The target is the regulatory protein GemA from Rhodobacterales.

Target sequence: MSKRALQRKIHVACGQLGYDQETRHDIQLAVTKKASMSDMTETDLKAVISRLEADGWTGSSTKGKRHKPAPRADLRYVHVLWTLLGDAEKLKSPGRDGLNAFVRSRFENKWQSVPFDIDSLRDAGQINDVTRALKDWCMREGIQTEMQKTPAKRRLLK

Starting minibinder sequence: GVREALKRIREEMEGYSGENFLEKFKEVVKKYYKDLSEEEKEAFRNDKLHIVKNEFEDLYFDYLVRNGLEPELDGDEFYKAVMKAIEQ

The two are predicted to dock like this:
């Protein structure tokens, strides 16, 4: 698959997963240390696509090319942080099932109920609790959670 | 500044669905580039932090996906074509 086709495929996959531009760039940086697709080799681009497949993208579909409604940025950030930990080899069970188990284990005694799946969370306070726990974990492991050049305040939780 | 120019370019282009994206994109970039100071123009052209390149490729591929089109240029080729146009 050509370089331009791989670049396009990343945009398709992110759109279908509901990732915005900022989330896409964070994933690209985490996987390749490069924020711009034009700086990436075919190997880099394939690695980003493989990461998106691990995030739940089910493959190439060009049908239904409409923009989906913007998903919750705070939930997307949770998934990004979990992926960063998995790539740094800090997780026993990377992936969605591991994230759901972490959330249950960490919060079952703090919340009145814990949903089966992280994407069912709707309370901003609960999502923030998860985000803070994962950011603290990343910080303890020395993992960069945002691009170094973000002096303006950025809030994925809003 | 450079980031403000990019913001205006994005505002004008992110909903564009016309047929000649490259030529429209060049037109819009030139519009906001000409209003930059000479120092800002140099920063825009040098693009040392790749913020211009990153924005251009995002807008280009978002356009292609939004309109069901296949790319004739990769992101780097698109960026270089636009930057060549503003240097003329």
């Amino acid at each position: 698959m050509s370089k331009r086709a791989l670049q396009r495929k990343i945009h398709v996959a992110c759109g279908q997963l509901g990732y915005d531009q900022e989330t896409r760039h964070d994933i690209q940086l985490a996987v390749t240390k490069k924020a711009s697709m034009s700086d990436m080799t075919e190997t880099d681009l394939k690695a980003v696509i493989s990461r998106l497949e691990a995030d739940g993208w089910t493959g190439s579909s060009t049908k239904g090319k409409r923009h989906k409604p913007a998903p919750r940025a705070d939930l997307r950030y949770v998934h990004v942080l979990w992926t960063l930990l998995g790539d740094a080899e800090k997780l026993k069970s990377p992936g969605r099932d591991g994230l759901n188990a972490f959330v249950r284990s960490r919060f079952e005694n703090k919340w009145q109920s814990v949903p089966f799946d992280i994407d069912s969370l709707r309370d901003a306070g609960q999502i923030n609790d998860v985000t803070r726990a994962l950011k603290d974990w990343c910080m303890r492991e020395g993992i960069q959670t945002e691009m170094q050049k973000t002096p303006a305040k950025r809030r994925l939780l809003k | 500044g450079v980031r403000e120019a990019l913001k205006r370019i994005r505002e004008e282009m992110e909903g564009y669905s016309g047929e000649n994206f490259l030529e429209k994109f060049k037109e819009v970039v030139k519009k906001y580039y000409k209003d930059l100071s000479e120092e800002e123009k140099e920063a825009f052209r040098n693009d040392k932090l790749h913020i211009v390149k990153n924005e251009f490729e995002d807008l280009y591929f978002d356009y292609l996906v939004r309109n069901g089109l296949e790319p004739e240029l990769d992101g780097d080729e698109f960026y270089k074509a636009v930057m060549k146009a503003i240097e003329q």

Every structure and binding outcome here is a computed prediction, not a measurement.

## Step 1: Val65

Is GemA predicted to be bound less tightly after mutating the binder's valine 65 to isoleucine? No, about equally tightly. The mutation adds a carbon to a side chain in the fourth helix, but neither version settles reliably on the target, so there are no contacts to compare. The starting design remains the running best.

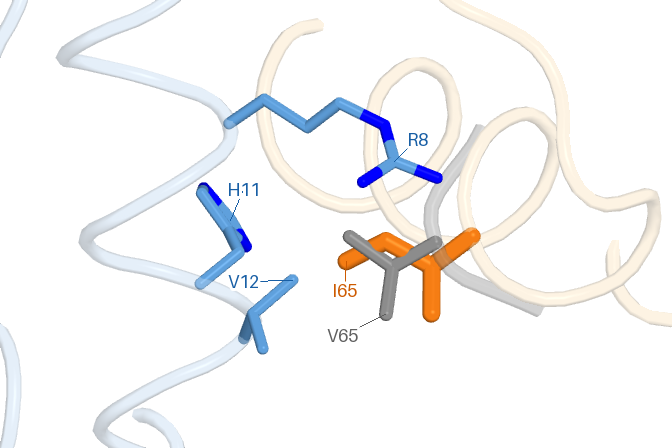
Valine 65 to isoleucine near GemA's Arg8, His11 and Val12, with the old side chain gray, the new one orange and target residues blue. Only one of the repeated predictions is pictured each time, with dashes for its possible hydrogen bonds; the text follows the consensus of the predictions, so the two can differ.

## Step 2: Leu69

Would you call the leucine 69 to alanine variant better, worse or a tie? A predicted tie. Trimming this loop side chain leaves the binder's placement just as uncertain, and Leu69 stays.

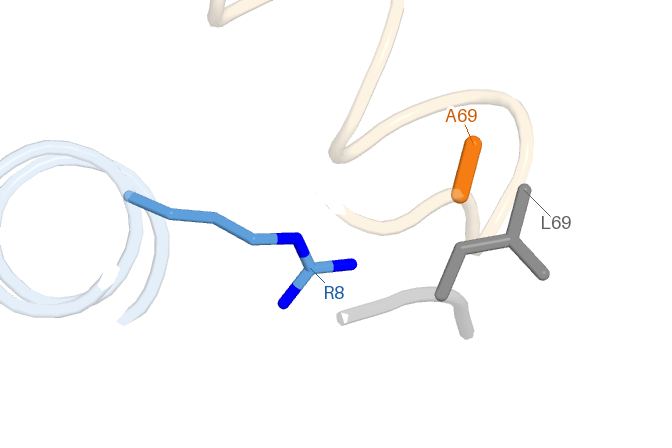
Leucine 69 to alanine, with GemA's Arg8.

## Step 3: His50

Does histidine 50 to arginine hurt predicted binding? No, it helps. The binder now finds a credible position, with Arg50 reaching from a loop to form a salt bridge with GemA's Asp39. Arginine is longer than histidine and dependably positive, which probably suits that acidic partner. This variant becomes the running best.

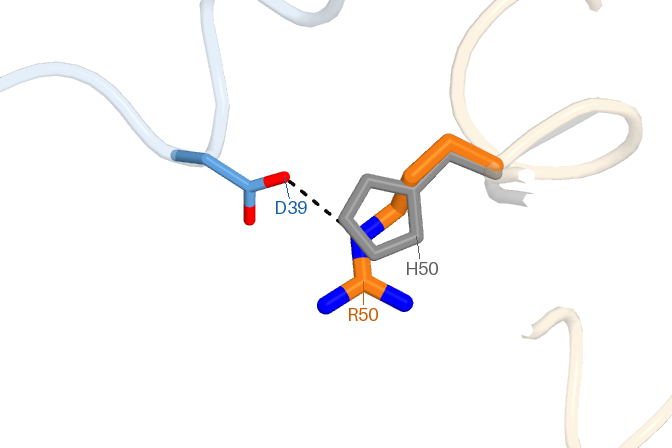
Histidine 50 to arginine beside GemA's Asp39, with the old binder laid onto the new pose.

## Step 4: Asp74

If the running best acquires the mutation aspartate 74 to glutamate, which way does modelled binding move? Downward. Asp74, in a binder loop, rests against GemA's Arg4. Glutamate keeps the charge, yet the complex becomes uncertain, perhaps because the longer side chain fits poorly there. Asp74 stays.

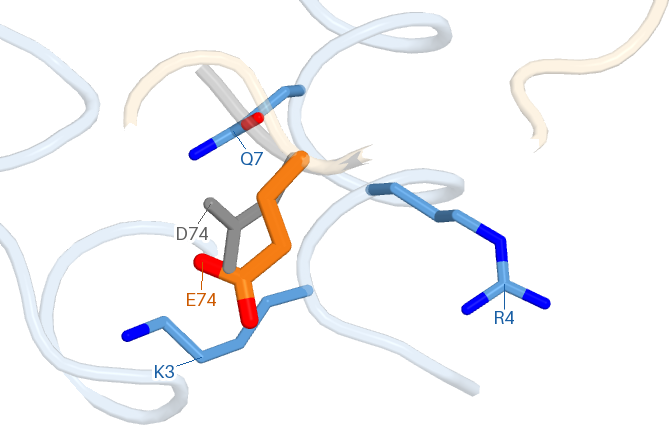
Aspartate 74 to glutamate, with GemA's Lys3, Arg4 and Gln7.

## Step 5: Asn54

What would you expect asparagine 54 to aspartate to do to binding? It is predicted to weaken it. From the fourth helix, Asn54 lies against GemA's His25 and Ser36 and hydrogen-bonds to its Glu146. Aspartate cannot donate that bond and would put one negative charge near another, which may be why the binder loses its defined position. Asn54 is kept.

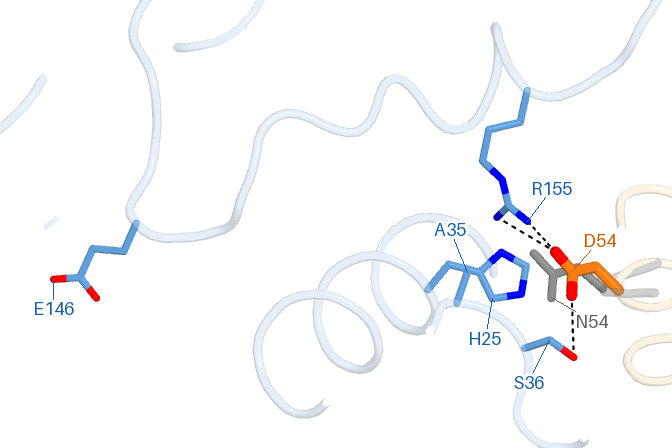
Asparagine 54 to aspartate, with GemA's His25, Ala35, Ser36 and Glu146.

## Step 6: Leu49

What affinity change is expected for leucine 49 to aspartate? A decrease. This loop leucine only grazes GemA's Gln144 and Leu157, yet with aspartate no dependable complex emerges. Such light contacts explain little, though a charge may be unwelcome beside the target's leucine. The mutation is dropped.

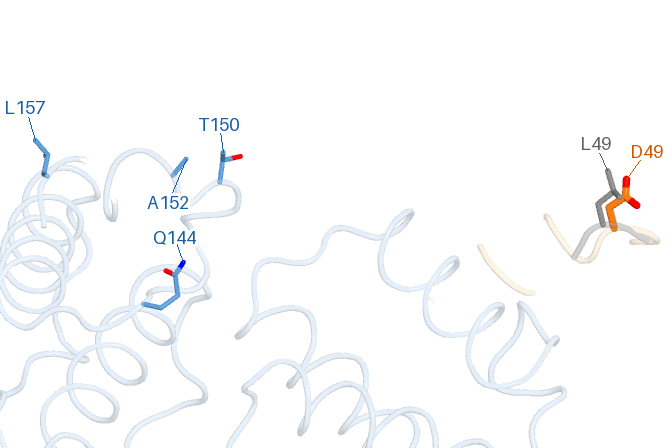
Leucine 49 to aspartate, with GemA's Gln144, Thr150, Ala152 and Leu157.

## Step 7: Phe61

Will the modelled grip on GemA loosen with phenylalanine 61 to glutamine? Yes, it loosens. The ring projects from the binder's fourth helix to nestle among GemA's Gln7, Arg8, His11 and Met37. Smaller, polar glutamine presumably cannot replace that broad hydrophobic surface, and the binder's placement becomes unreliable. Phe61 stays.

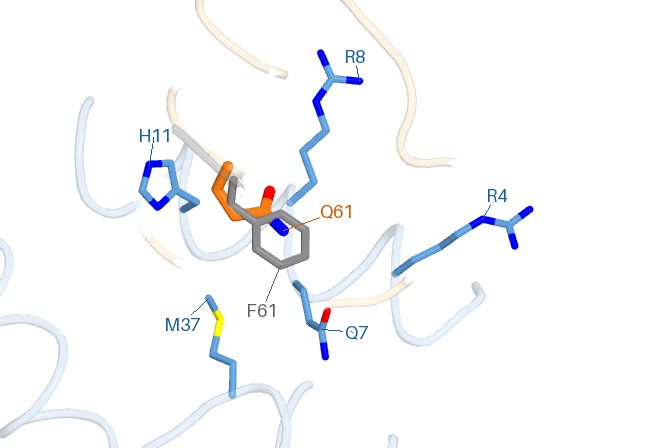
Phenylalanine 61 to glutamine, with GemA's Gln7, Arg8, His11 and Met37.

## Step 8: Lys53

Is lysine 53 to arginine better, worse or a tie? Far better, by prediction. Lys53, in the fourth helix, contacts GemA's Ser38 and forms a salt bridge with its Asp39. Arg53 keeps the positive charge but merely brushes the target's Ser36 and Ser38, and a backbone hydrogen bond between the binder's Asp76 and the target's Ser38 also disappears. These contacts do not explain so large a gain. The running best now carries Arg50 and Arg53.

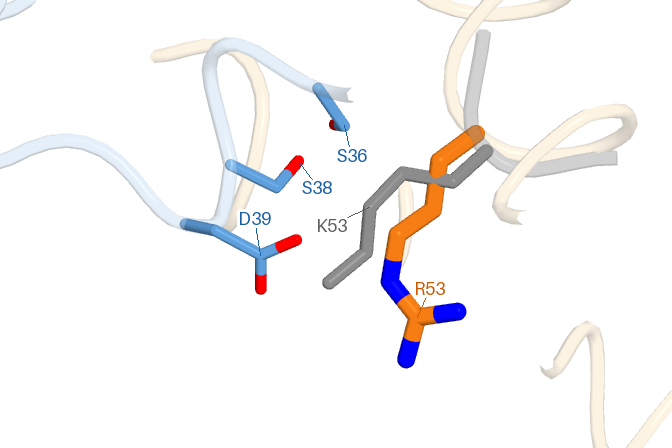
Lysine 53 to arginine, with GemA's Ser36, Ser38 and Asp39.

## Step 9: Asn54

In this new background, does asparagine 54 to aspartate hurt computed binding? Yes, badly. Asn54 now hydrogen-bonds to the backbone of GemA's Ala35 while touching its His25 and Ser36. Asp54 engages only His25, through a hydrogen bond, and the binder's Asp58 loses its own bond to that histidine. The binder's Arg50 and Glu57 also let go of the target's Ala35 and Met37, respectively. A backbone carbonyl needs a donor, so losing the amide plausibly unsettles the whole patch. Asn54 stays.

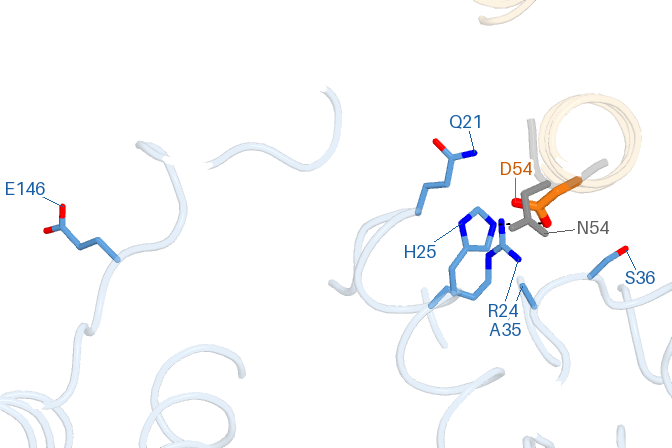
Asparagine 54 to aspartate, with GemA's Arg24, His25, Ala35 and Ser36.

## Step 10: Leu49

Suppose the current running best takes on leucine 49 to aspartate: where does predicted binding go? Down. Faint contacts with GemA's Ala35 and Leu157 give way to an equally faint one with its Arg155. The binder's Val2 and Arg3 release the target's Leu157, while the binder's Arg53 and Glu70 gain contacts with the target's Ser38 and Arg8, respectively. Leucine may suit these partly nonpolar surroundings better, and it is retained.

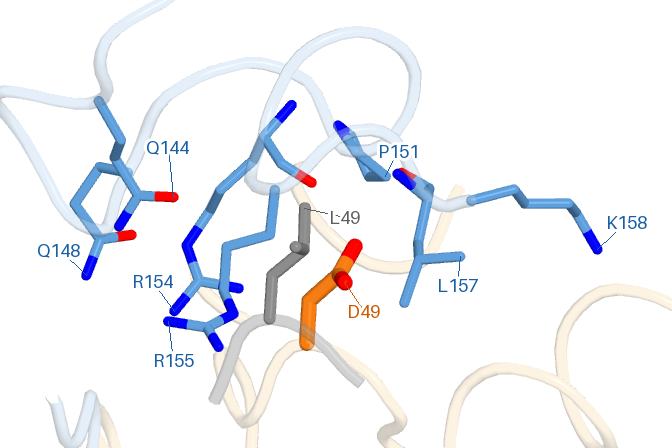
Leucine 49 to aspartate, with GemA's Gln144, Arg155 and Leu157.

## Step 11: Gly75

What, if anything, should glycine 75 to alanine do to the strength of binding? It is predicted to strengthen it. This residue in the fifth helix keeps its backbone hydrogen bond to GemA's Gln7, and now also touches the target's Met37. The added methyl group probably fills a small hydrophobic gap, and alanine generally steadies a helix. Ala75 joins the running best.

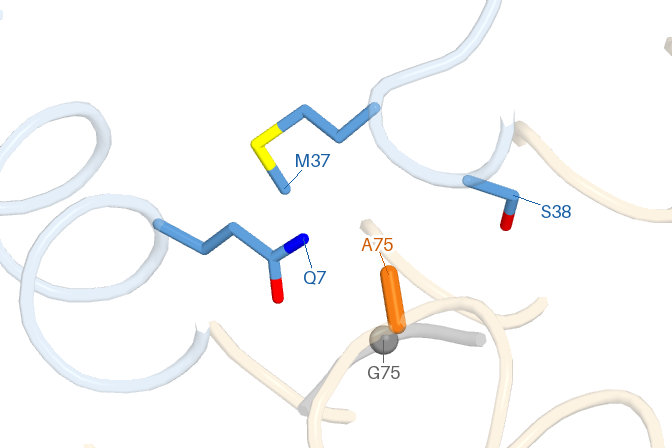
Glycine 75 to alanine, with GemA's Gln7, Met37 and Ser38.

## Step 12: Asn54

With Ala75 in place, what affinity change is expected for asparagine 54 to aspartate? A large decrease. Asp54 still touches GemA's His25 but gives up Ser36 and the hydrogen bond to the Ala35 backbone. The binder's Ala75 gains contact with the target's Ser38, while its Val2 and Arg3 detach from the target's Leu156 and Leu157. A missing donor fits all the results at this position, and Asn54 is kept.

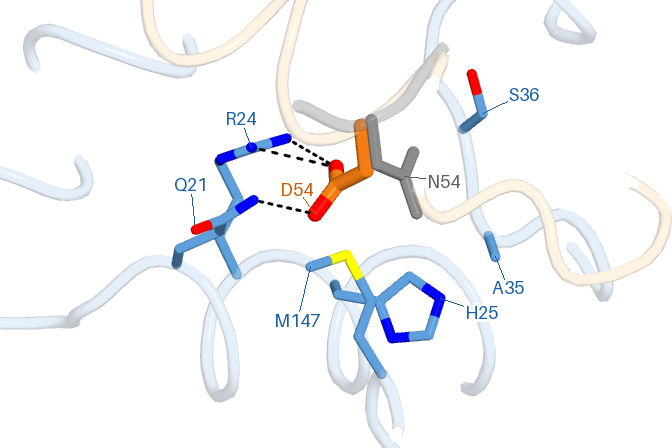
Asparagine 54 to aspartate, with GemA's His25, Ala35, Ser36 and Met147.

## Step 13: Glu57

Should GemA be held less tightly after glutamate 57 to proline? Yes, the prediction is for a looser hold. Glu57, in the fourth helix, lies against GemA's Met37 and hydrogen-bonds to Ser36, Ser38 and the backbone of Met37 and Ser38. Proline makes no lasting contact and tends to distort helices, and either effect could matter. The binder repositions, losing the Val2 and Arg3 contacts near the target's C-terminus. Its Arg53 gains bonds to the target's Ser36, Ser38 and Asp39, evidently too little to compensate. Glu57 stays.

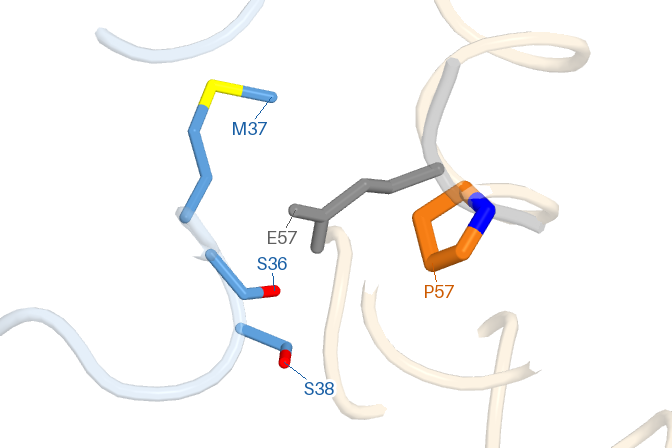
Glutamate 57 to proline, with GemA's Ser36, Met37 and Ser38.

## Step 14: Arg50

How would you rate the reversion of arginine 50 to histidine: better, worse or a tie? Worse, as modelled. Arg50 lies along GemA's Ala35 and Ser36 and pairs its charge with Asp39. Histidine still touches Ala35 and hydrogen-bonds to Ser36 and Asp39, but the salt bridge is gone. The binder moves, its Asn54 and Ala75 making new contacts with the target's serines as Val2 and Arg3 lose theirs. Together with step 3, this suggests that the charge matters, and Arg50 stays.

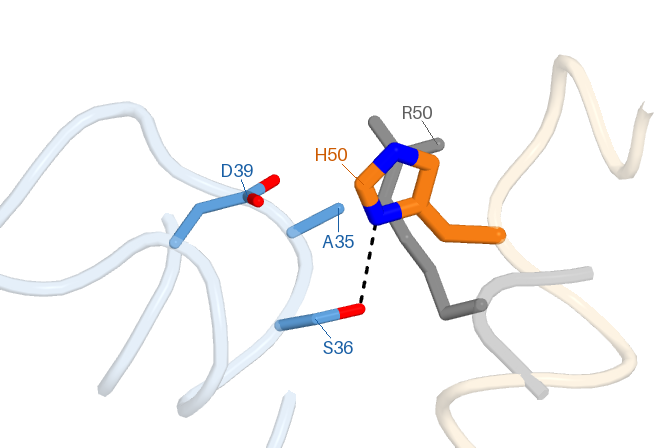
Arginine 50 to histidine, with GemA's Ala35, Ser36 and Asp39.

## Step 15: Glu40

Does glutamate 40 to glycine harm predicted binding? No, it is essentially unchanged. Glu40, in the third helix, only skims GemA's Leu156, and glycine makes no persistent contact. The binder's Val2 and Arg3 again leave the target's Leu156 and Leu157, so that loss alone probably does not explain the earlier declines. The running best is unchanged.

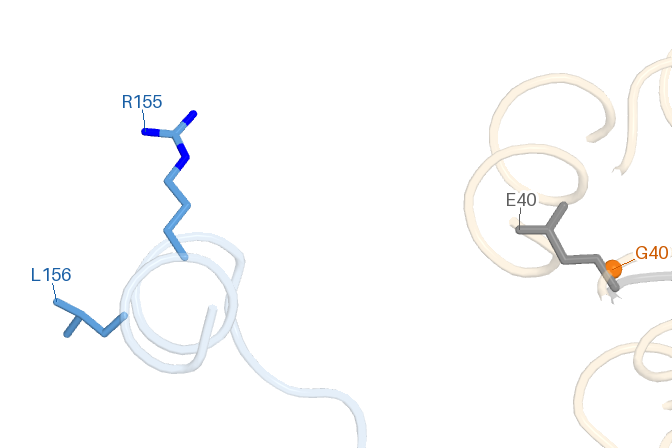
Glutamate 40 to glycine, with GemA's Arg155 and Leu156.

## What GemA wants from a binder

Which design comes out best overall? The one from step 11, combining histidine 50 to arginine, lysine 53 to arginine and glycine 75 to alanine. It is predicted to bind far better than the start, with a confidently modelled interface.

Final sequence: GVREALKRIREEMEGYSGENFLEKFKEVVKKYYKDLSEEEKEAFRNDKLRIVRNEFEDLYFDYLVRNGLEPELDADEFYKAVMKAIEQ

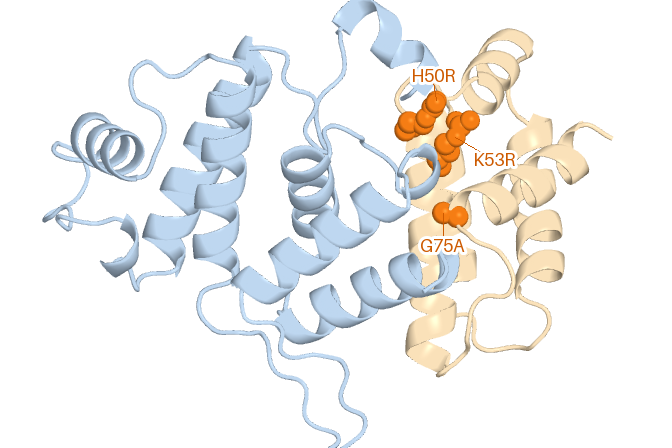
The final complex, with GemA pale blue, the binder pale orange and side chains that differ from the start as orange spheres.

The predictions favor a binder that closely complements GemA's stretch from Ala35 to Asp39. That means positive Arg50 opposite the target's Asp39, a neutral donor in Asn54 for the Ala35 backbone, and an acceptor in Glu57 for the serines and neighboring backbone. Around the target's Met37, they favor the binder's aromatic Phe61 and small, nonpolar Ala75. They also prefer arginine to lysine at binder position 53, for reasons the contacts leave open.

The binder's Asp58 and Asp62 add polar bonds across the target's His11, Gln21, Arg24 and His25, though neither is tested by mutation. Contacts between the binder's N-terminus and GemA's C-terminus appear dispensable, and the ties at positions 65 and 69 say little because they precede any reliable complex.

What should be avoided? The predictions disfavor aspartate at binder positions 49 and, above all, 54, along with histidine at 50, proline at 57, glutamine at 61 and glutamate at 74.